The target is an Hpt domain-containing protein from Pseudovibrio.

Target sequence: MVELHGNTRAICRDHFSSVTFDDPELQEEILELFNQQVEDFDSTLSDVVTSEVLRGVLHRFKGSARGVGAFALGDALEAGEAQAAVGAVPAMEPIRNQIGLVKLDLQQLKAASTFLAKIAPL

Starting antibody Fv: VH: QVQLVQSGAEVKKPGASVKVSCKASGYDVRLNIINWVRQAPGQGLEWMGWIFMRNGRTDYAQKVQGRVTMTADTSTSTAYMDLRSLRSDDTAVYYCARADYYDSPRELDVWGQGTTVTVSS VL: DIVMTQTPLSLSVTPGQPASISCKSSQSVEDEGGDDKLYWYLQKPGQPPQLLIYEASNRDSGVPDRFSGSGSGTDFTLKISRVEAEDVGIYYCMQALQTPYTFGQGTKVEIK

Structure prediction before any mutation:
């Protein structure tokens, strides 16, 4: 119980570095876009009126999550999407749990990116 | 509202070069990947490569590797495809088509109108 | 390179009848997240291609519900439940799992 987050990072660093080409400005922009999408999840759901719209929202967010390397969130969204596709109400607790872990990891990533940009020579 | 508008038709001789432009309007293009796809007369679609507008990274089809350069000008929201050492079998309609790098379950969801390039002696 | 094979290459359909187009890939187009990177396009006469179906089974915005995509892994199908005159053109499948992105040969759909 000494290290609570060592191997449980919500965003895979190797994947994120690869897809952003280790470009700090692109990384910052992508993190900002993803953070906004994560923070807006509940608000986005409040406008949903049908299972088809819900499935579309979950599908889009799944793509973004996997794109940045938030694979556990992506898996939870895929399960929810599958439930919505058959007219079932998705279990939101697994999705919201992963969103919570992603929010914490995003704060660490953004803090590390800002710090490195200030001290690293370019 | 989202549009890709390409430059006009070109007639070239073998050995020349052609540069086709693809201007995006109606949306922010910084995170777009612009693909170039060509279609010879009566033939199917052939992917040529893509460029990431944000940082200028490219990936080219091996068939055109060494003859093609794709560039981007984010200040004008314009992508360019420069094809050199033209041959008669480069005669085709050249399309640009976009994907969104970040929010993109779709691929090549918006296409330009096409640019006819004719290579003849 | 992933080879995409469409069958048939040509269809002549009576208006209102169904049509079915097969697309087979030389290897799986499923990404690590379980999504098939398989796309369907329609090129109407004199027009650029337009997206119909993304990731095997999802209709793009504004695409009529008579179009449906199915399949997984290496075997995919586009169905048109009732062909209309406006559906005439050449249909292409494409994979975007890896570069080079590759298209099927196309299936020309005509009204007889």
């Amino acid at each position: 119980m000494v290290e609570l987050h060592g191997n449980t990072r919500a965003i895979c660093r190797d994947h994120f570095s690869s897809v952003t080409f280790d470009d700090p400005e692109l990384q910052e922009e992508i993190l900002e876009l993803f953070n906004q999408q994560v923070e807006d999840f509940d608000s986005t759901l409040s406008d949903v009126v049908t299972s088809e719209v819900l499935r579309g929202v979950l599908h889009r967010f799944k793509g973004s999550a996997r794109g940045v390397g938030a694979f556990a969130l992506g898996d939870a969204l895929e399960a929810g999407e599958a439930q919505a596709a058959v007219g079932a109400v998705p279990a939101m607790e697994p999705i919201r749990n992963q969103i919570g872990l992603v929010k914490l990891d995003l704060q660490q990533l953004k803090a590390a990116s800002t710090f490195l940009a200030k001290i690293a020579p370019l | 509202q989202v549009q890709l508008v390409q430059s006009g038709a070109e007639v070239k001789k073998p050995g020349a070069s052609v540069k086709v432009s693809c201007k995006a309007s109606g949306y922010d293009v910084r995170l777009n990947i612009i693909n170039w796809v060509r279609q010879a007369p009566g033939q199917g679609l052939e992917w040529m490569g893509w460029i990431f507008m944000r940082n200028g990274r490219t990936d080219y089809a091996q068939k055109v590797q060494g003859r093609v350069t794709m560039t981007a000008d984010t200040s004008t929201s314009t992508a360019y495809m420069d094809l050199r050492s033209l041959r008669s079998d480069d005669t085709a309609v050249y399309y640009c088509a976009r994907a969104d790098y970040y929010d993109s379950p779709r691929e090549l969801d918006v296409w330009g109108q096409g640019t006819t390039v004719t290579v003849s002696s | 390179d992933i080879v995409m094979t469409q069958t048939p290459l040509s269809l002549s359909v009576t208006p209102g009848q169904p049509a079915s187009i097969s697309c087979k890939s030389s290897q799986s187009v499923e990404d690590e997240g379980g999504d098939d990177k398989l796309y369907w396009y329609l090129q109407k006469p004199g027009q650029p291609p337009q997206l119909l179906i993304y990731e095997a089974s999802n209709r793009d915005s504004g695409v009529p519900d008579r179009f449906s995509g199915s399949g997984s892994g290496t075997d995919f199908t586009l169905k048109i439940s009732r062909v209309e005159a406006e559906d005439v053109g050449i249909y292409y499948c494409m994979q975007a799992l890896q570069t080079p992105y590759t298209f099927g040969q196309g299936t020309k759909v005509e009204i007889k």

Every structure and outcome here is predicted, not measured.

## Round 1

Problem: Is the L:Asp35→Ala, L:Asn58→Gln variant a tighter or looser binder than the start? (H: and L: mark the sequentially numbered heavy and light chains; target residues have no prefix.)

Solution: Neither; predicted affinity is about the same. L:Ala35 gives up salt bridges to Lys62 and Arg66, while L:Gln58 trades a hydrogen bond to Arg55 for contact with His59. Those bridges may contribute little.

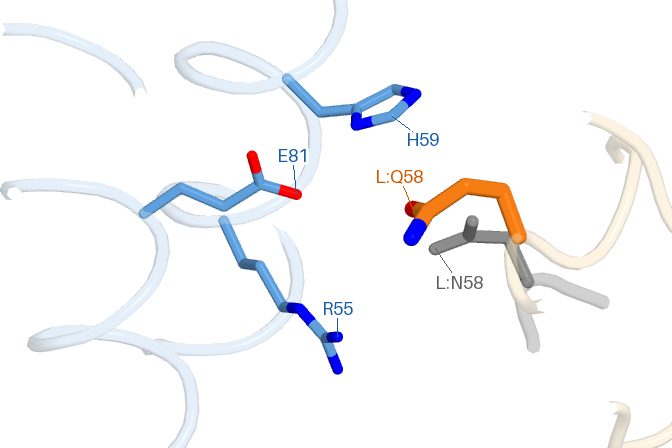
L:Asn58→Gln beside Arg55, His59 and Glu81, with the old side chain gray, the new orange and the target blue. Dashes in these pictures mark polar contacts in a single prediction; only those that persist from model to model count as bonds in the text.

## Round 2

Problem: Do H:Tyr101→Gly and H:Asp103→Ala loosen the binder's hold?

Solution: Yes, the predicted hold is far weaker. H:Tyr101 touches Ile30 and hydrogen-bonds to the Val19 backbone, while H:Asp103 pairs with Arg60. Without both side chains, the binder cannot be placed reliably.

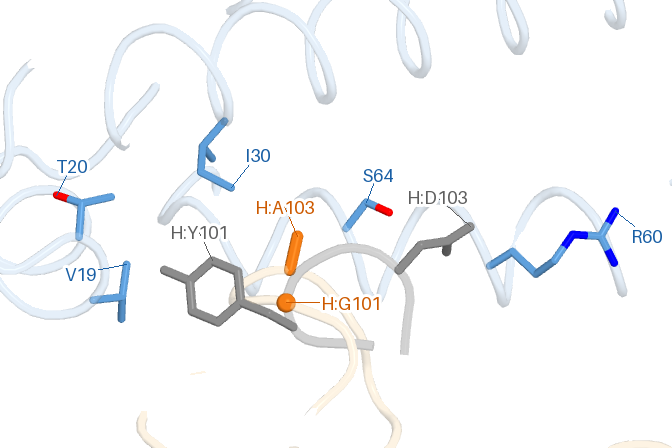
H:Tyr101→Gly and H:Asp103→Ala near Val19, Ile30 and Arg60.

## Round 3

Problem: How do H:Arg54→Lys and H:Tyr102→Lys affect affinity?

Solution: Predicted affinity decreases. H:Arg54 bridges to Glu25 and Glu29, and H:Tyr102 nestles among Ile30, Leu33 and Phe34. The new pose is uncertain, but lysine's charge probably suits that greasy patch poorly.

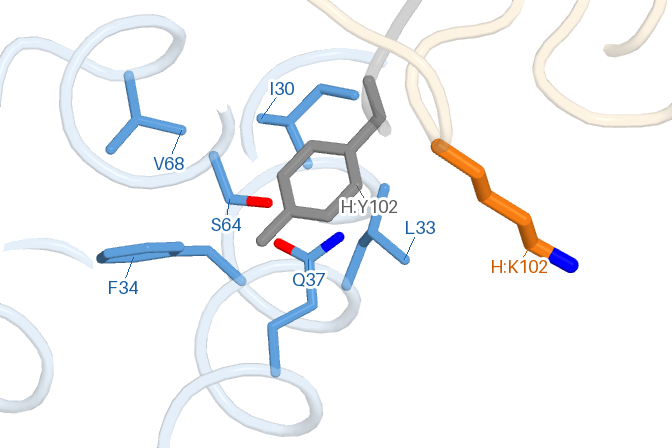
H:Tyr102→Lys near Ile30, Leu33 and Phe34.

## Round 4

Problem: Is binding preserved, improved or reduced following H:Arg57→Tyr and H:Tyr101→Val?

Solution: Greatly reduced, in the prediction. The original residues lean on Phe21 and Ile30, respectively. No dependable pose emerges, though valine's side chain cannot supply the hydrogen bond to Val19.

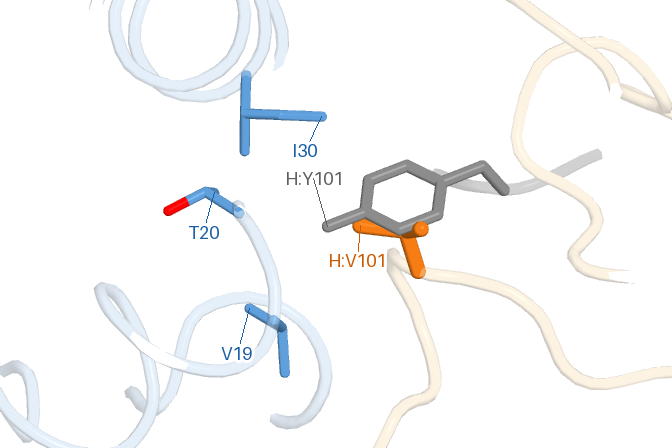
H:Tyr101→Val near Val19, Thr20 and Ile30.

## Round 5

Problem: Are H:Tyr101→Val and L:Gly33→Trp favorable for binding?

Solution: No, they are predicted to be highly unfavorable. The tyrosine's bond to Val19 and the glycine's backbone bond to Arg66 are both at stake, and the pose is too uncertain to apportion blame.

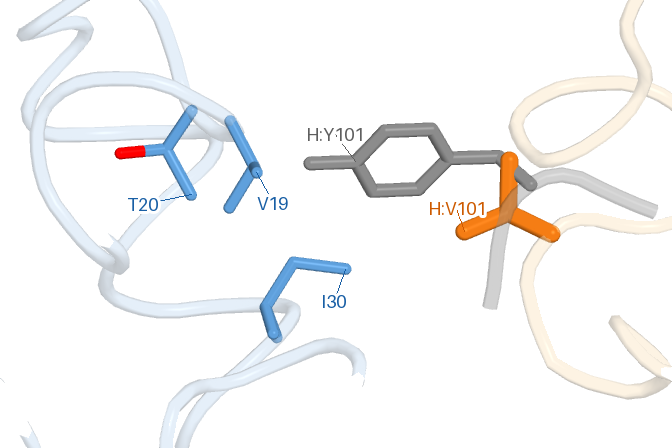
H:Tyr101→Val laid onto the earlier pose, near Val19 and Ile30.

## Round 6

Problem: Do H:Tyr101→Ile and H:Arg106→Lys make a tighter or looser binder?

Solution: Looser, as modelled, with no reliable pose. H:Arg106 has no steady contact to lose, so suspicion falls on isoleucine, which is hydrophobic but lacks tyrosine's reach and hydroxyl.

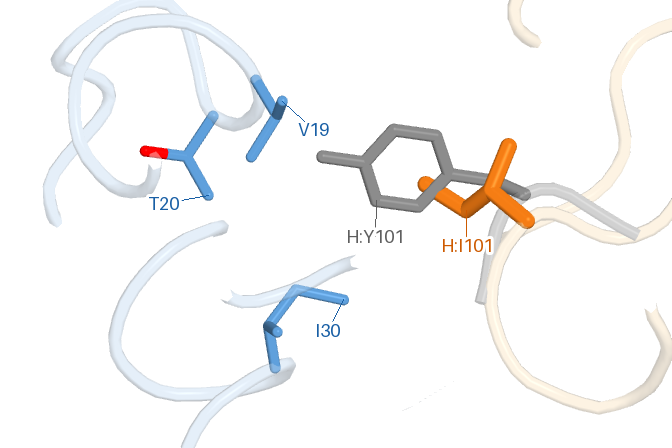
H:Tyr101→Ile laid onto the earlier pose, near Val19 and Ile30.

## Round 7

Problem: Do H:Arg54→Tyr and L:Asp35→Glu weaken the hold?

Solution: No, the predicted hold is firmer, and this becomes the running best. H:Tyr54 gives up two salt bridges but lies against Asp23, Glu25 and Leu26, hydrogen-bonding to Asp23 and the Leu26 backbone. L:Glu35 keeps Lys62, loses Arg66 and approaches the acidic Glu78 and Glu81, so the ring seems the likelier benefit.

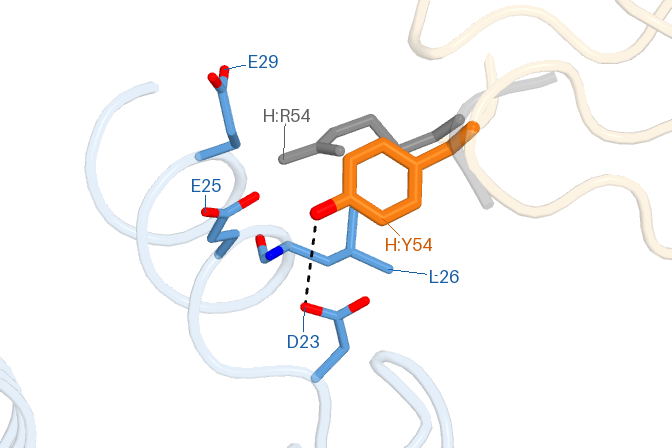
H:Arg54→Tyr near Asp23, Glu25, Leu26 and Glu29.

## Round 8

Problem: What do H:Tyr54→Asp and L:Asn58→Ser do to affinity?

Solution: Computed affinity falls sharply. The pose is unclear, but aspartate plausibly repels Asp23 and Glu25 where the ring sits, and serine may be too short to keep asparagine's bond to Arg55.

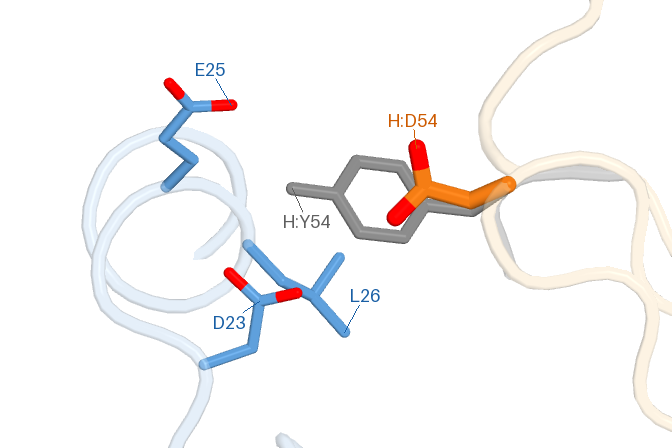
H:Tyr54→Asp laid onto the earlier pose, near Asp23, Glu25 and Leu26.

## Round 9

Problem: Do H:Tyr102→Phe and L:Ser57→Thr preserve, improve or reduce binding?

Solution: Predicted binding is greatly reduced. H:Phe102 retains Ile30 and Leu33 but loses contact with Phe34 and Ser64, along with hydrogen bonds to Gln37 and the Phe34 backbone. The hydroxyl may help seat the ring, although L:Thr57 also loses a bond to Arg55.

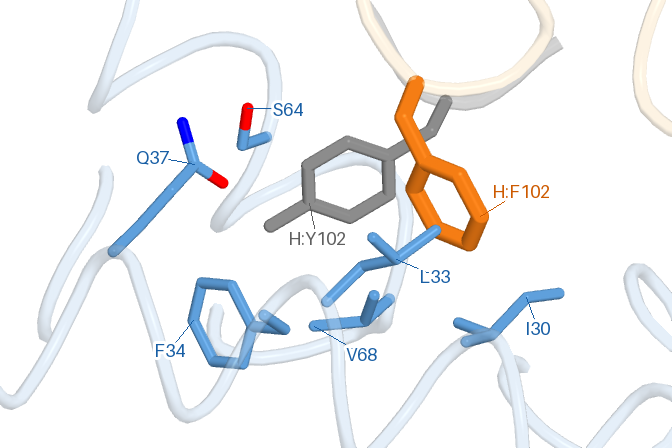
H:Tyr102→Phe near Phe34, Gln37 and Ser64.

## Round 10

Problem: Are H:Tyr54→Phe and L:Asn58→Phe favorable changes?

Solution: Yes, the prediction favors them, and both join the running best. H:Phe54 sheds its hydrogen bonds but still covers Glu25 and Leu26. L:Phe58 replaces a bond to Arg55 with packing across Arg55, Gly56 and His59. Covering surface may matter more here than polar bonds.

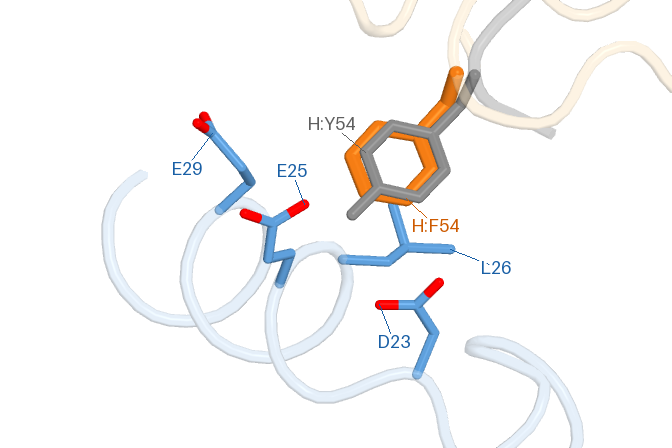
H:Tyr54→Phe near Asp23, Glu25 and Leu26.

## Round 11

Problem: Is the H:Arg30→Glu, H:Phe52→Tyr variant tighter or looser than the running best?

Solution: Looser, by prediction. H:Glu30 turns a salt bridge with Glu29 into a meeting of like charges, the likelier cost. Meanwhile, H:Tyr52 shifts its contact from Leu26 to Phe21.

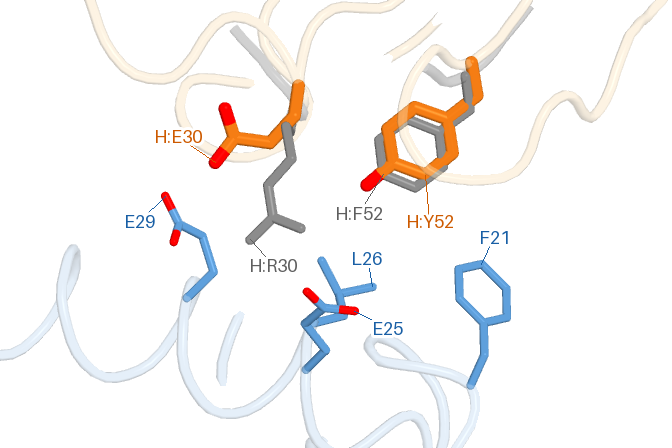
H:Arg30→Glu and H:Phe52→Tyr near Phe21, Leu26 and Glu29.

## Round 12

Problem: Do H:Tyr101→Ile and L:Phe58→His reduce the hold?

Solution: Yes, the modelled hold is much weaker. H:Ile101 still touches Ile30 but loses the Val19 bond. L:His58 gains a hydrogen bond to His59 while letting go of Gly56. Hydrophobic contact alone seems insufficient at H:101.

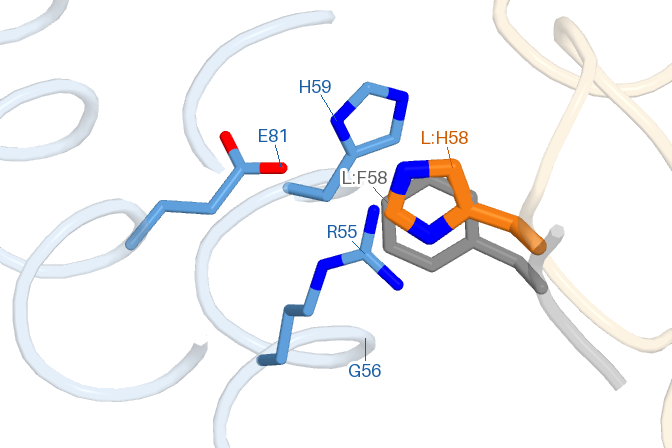
L:Phe58→His near Arg55, Gly56 and His59.

## Round 13

Problem: How does affinity respond to H:Asp28→Arg and L:Gly33→Phe?

Solution: Predicted affinity increases, and both edits carry forward. H:Arg28 removes a negative charge beside Glu29 and reaches Leu33. L:Phe33 rests on Arg66 and Phe71, where glycine has no lasting contact, and L:Glu35 now bridges to Arg66 too. Less repulsion and more packing could both help.

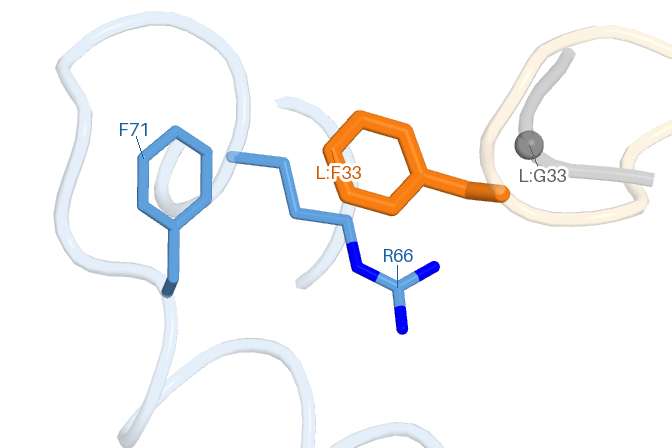
L:Gly33→Phe near Arg66 and Phe71.

## Round 14

Problem: Is binding preserved, improved or reduced after H:Tyr102→Arg and L:Phe58→His?

Solution: Sharply reduced, as computed. H:Arg102 keeps Ile30 and Leu33 but loses Phe34, Gln37 and Ser64, suggesting a flexible, charged chain cannot replace the ring. L:His58 bonds to His59 and Glu81 but again leaves Gly56.

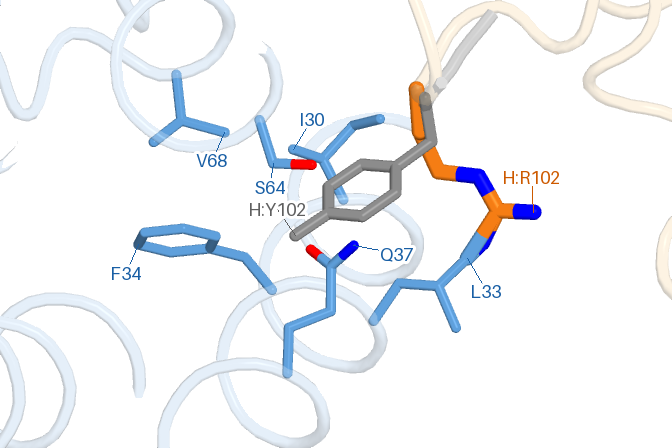
H:Tyr102→Arg near Ile30, Leu33, Phe34 and Gln37.

## Round 15

Problem: Do L:Tyr54→Gln and L:Glu55→Gly favor binding?

Solution: They are predicted to be roughly neutral. L:Gln54, in the framework, only grazes Arg60 where tyrosine presses against it, and L:Gly55 loses a hydrogen bond to His59. Arg60 switches its salt bridge from H:Asp103 to H:Glu107, a rearrangement that may compensate. Neither edit is kept.

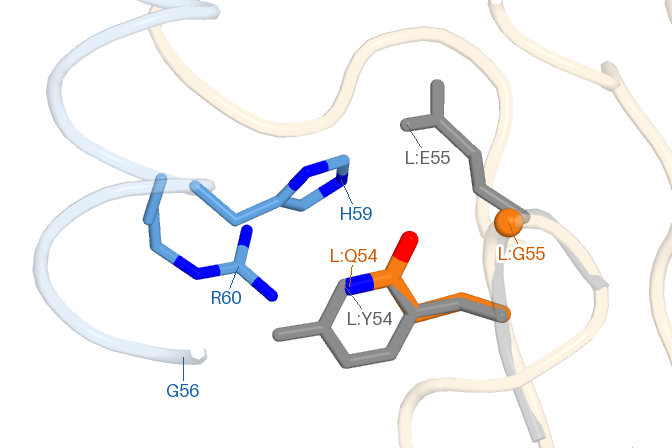
L:Tyr54→Gln and L:Glu55→Gly near Gly56, His59 and Arg60.

## Round 16

Problem: Do H:Asp103→Gly and L:Ser57→Tyr tighten or loosen binding?

Solution: Neither; predicted affinity roughly matches the running best, which stays. H:Gly103 swaps the Arg60 salt bridge for a backbone hydrogen bond, and L:Tyr57 merely brushes Arg55 instead of bonding. H:Tyr102 trades its hydrogen bonds for one to the Ser64 backbone. New bridges from H:Arg28 to Glu29 and Glu32 may offset the losses.

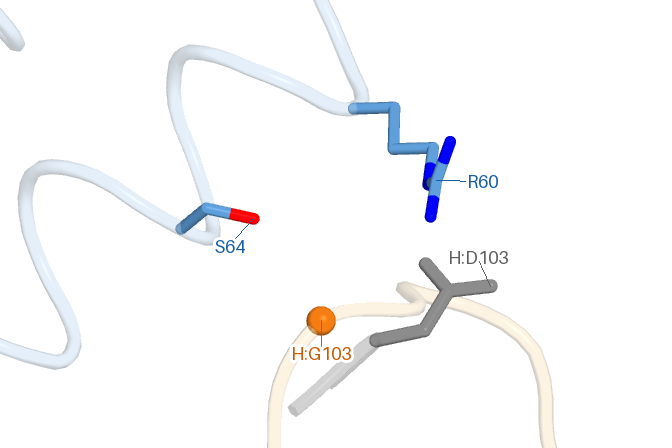
H:Asp103→Gly near Arg60 and Ser64.

## Round 17

Problem: Do H:Tyr102→Glu and L:Arg59→Ser lessen the hold?

Solution: Yes, the predicted hold is reduced. H:Glu102 touches Ile30 and Leu33 and bonds to Ser64 through its own backbone, but loses Phe34 and Gln37. L:Ser59 drops a salt bridge to Glu52, so either edit could contribute.

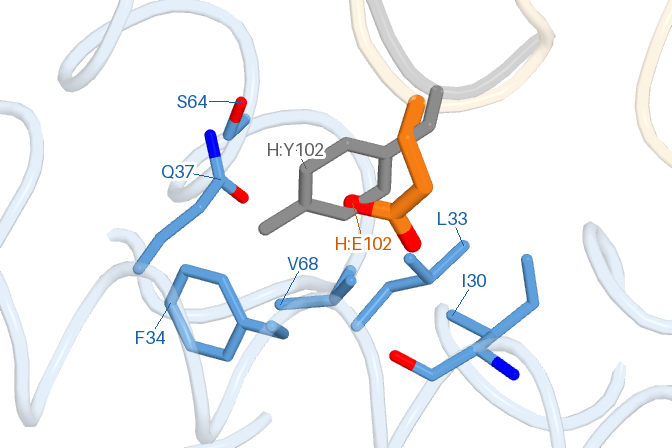
H:Tyr102→Glu near Ile30, Phe34, Gln37 and Ser64.

## What the predictions favor

The overall best is the round 13 design, predicted to bind far better than the start: VH: QVQLVQSGAEVKKPGASVKVSCKASGYRVRLNIINWVRQAPGQGLEWMGWIFMFNGRTDYAQKVQGRVTMTADTSTSTAYMDLRSLRSDDTAVYYCARADYYDSPRELDVWGQGTTVTVSS VL: DIVMTQTPLSLSVTPGQPASISCKSSQSVEDEFGEDKLYWYLQKPGQPPQLLIYEASFRDSGVPDRFSGSGSGTDFTLKISRVEAEDVGIYYCMQALQTPYTFGQGTKVEIK

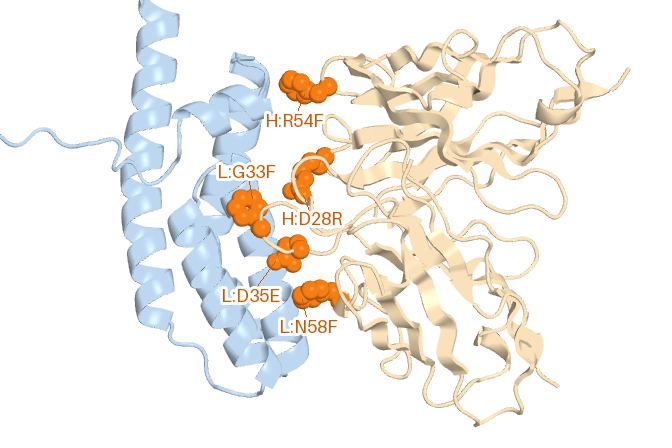
The final complex, target pale blue and binder pale orange, with side chains that differ from the start as orange spheres.

This design carries H:Asp28→Arg, H:Arg54→Phe, L:Gly33→Phe, L:Asp35→Glu and L:Asn58→Phe. Because edits come in pairs, individual credit remains an inference.

The predictions favor two tyrosines in CDR-H3: H:Tyr101 reaching Ile30 and the Val19 backbone, and H:Tyr102 seated among Ile30, Leu33, Phe34 and Gln37. Every variant replacing either fares worse. Around them, the predictions favor aromatic rings at H:54 against Glu25 and Leu26, at L:58 across Arg55, Gly56 and His59, and at L:33 against Arg66 and Phe71, plus arginines at H:28 and H:30 near the acidic Glu29.

The polar contacts at H:103, L:35 and L:55 look more negotiable. What the predictions discourage is shrinking or charging the two tyrosines, and pointing acidic side chains toward Asp23, Glu25 and Glu29.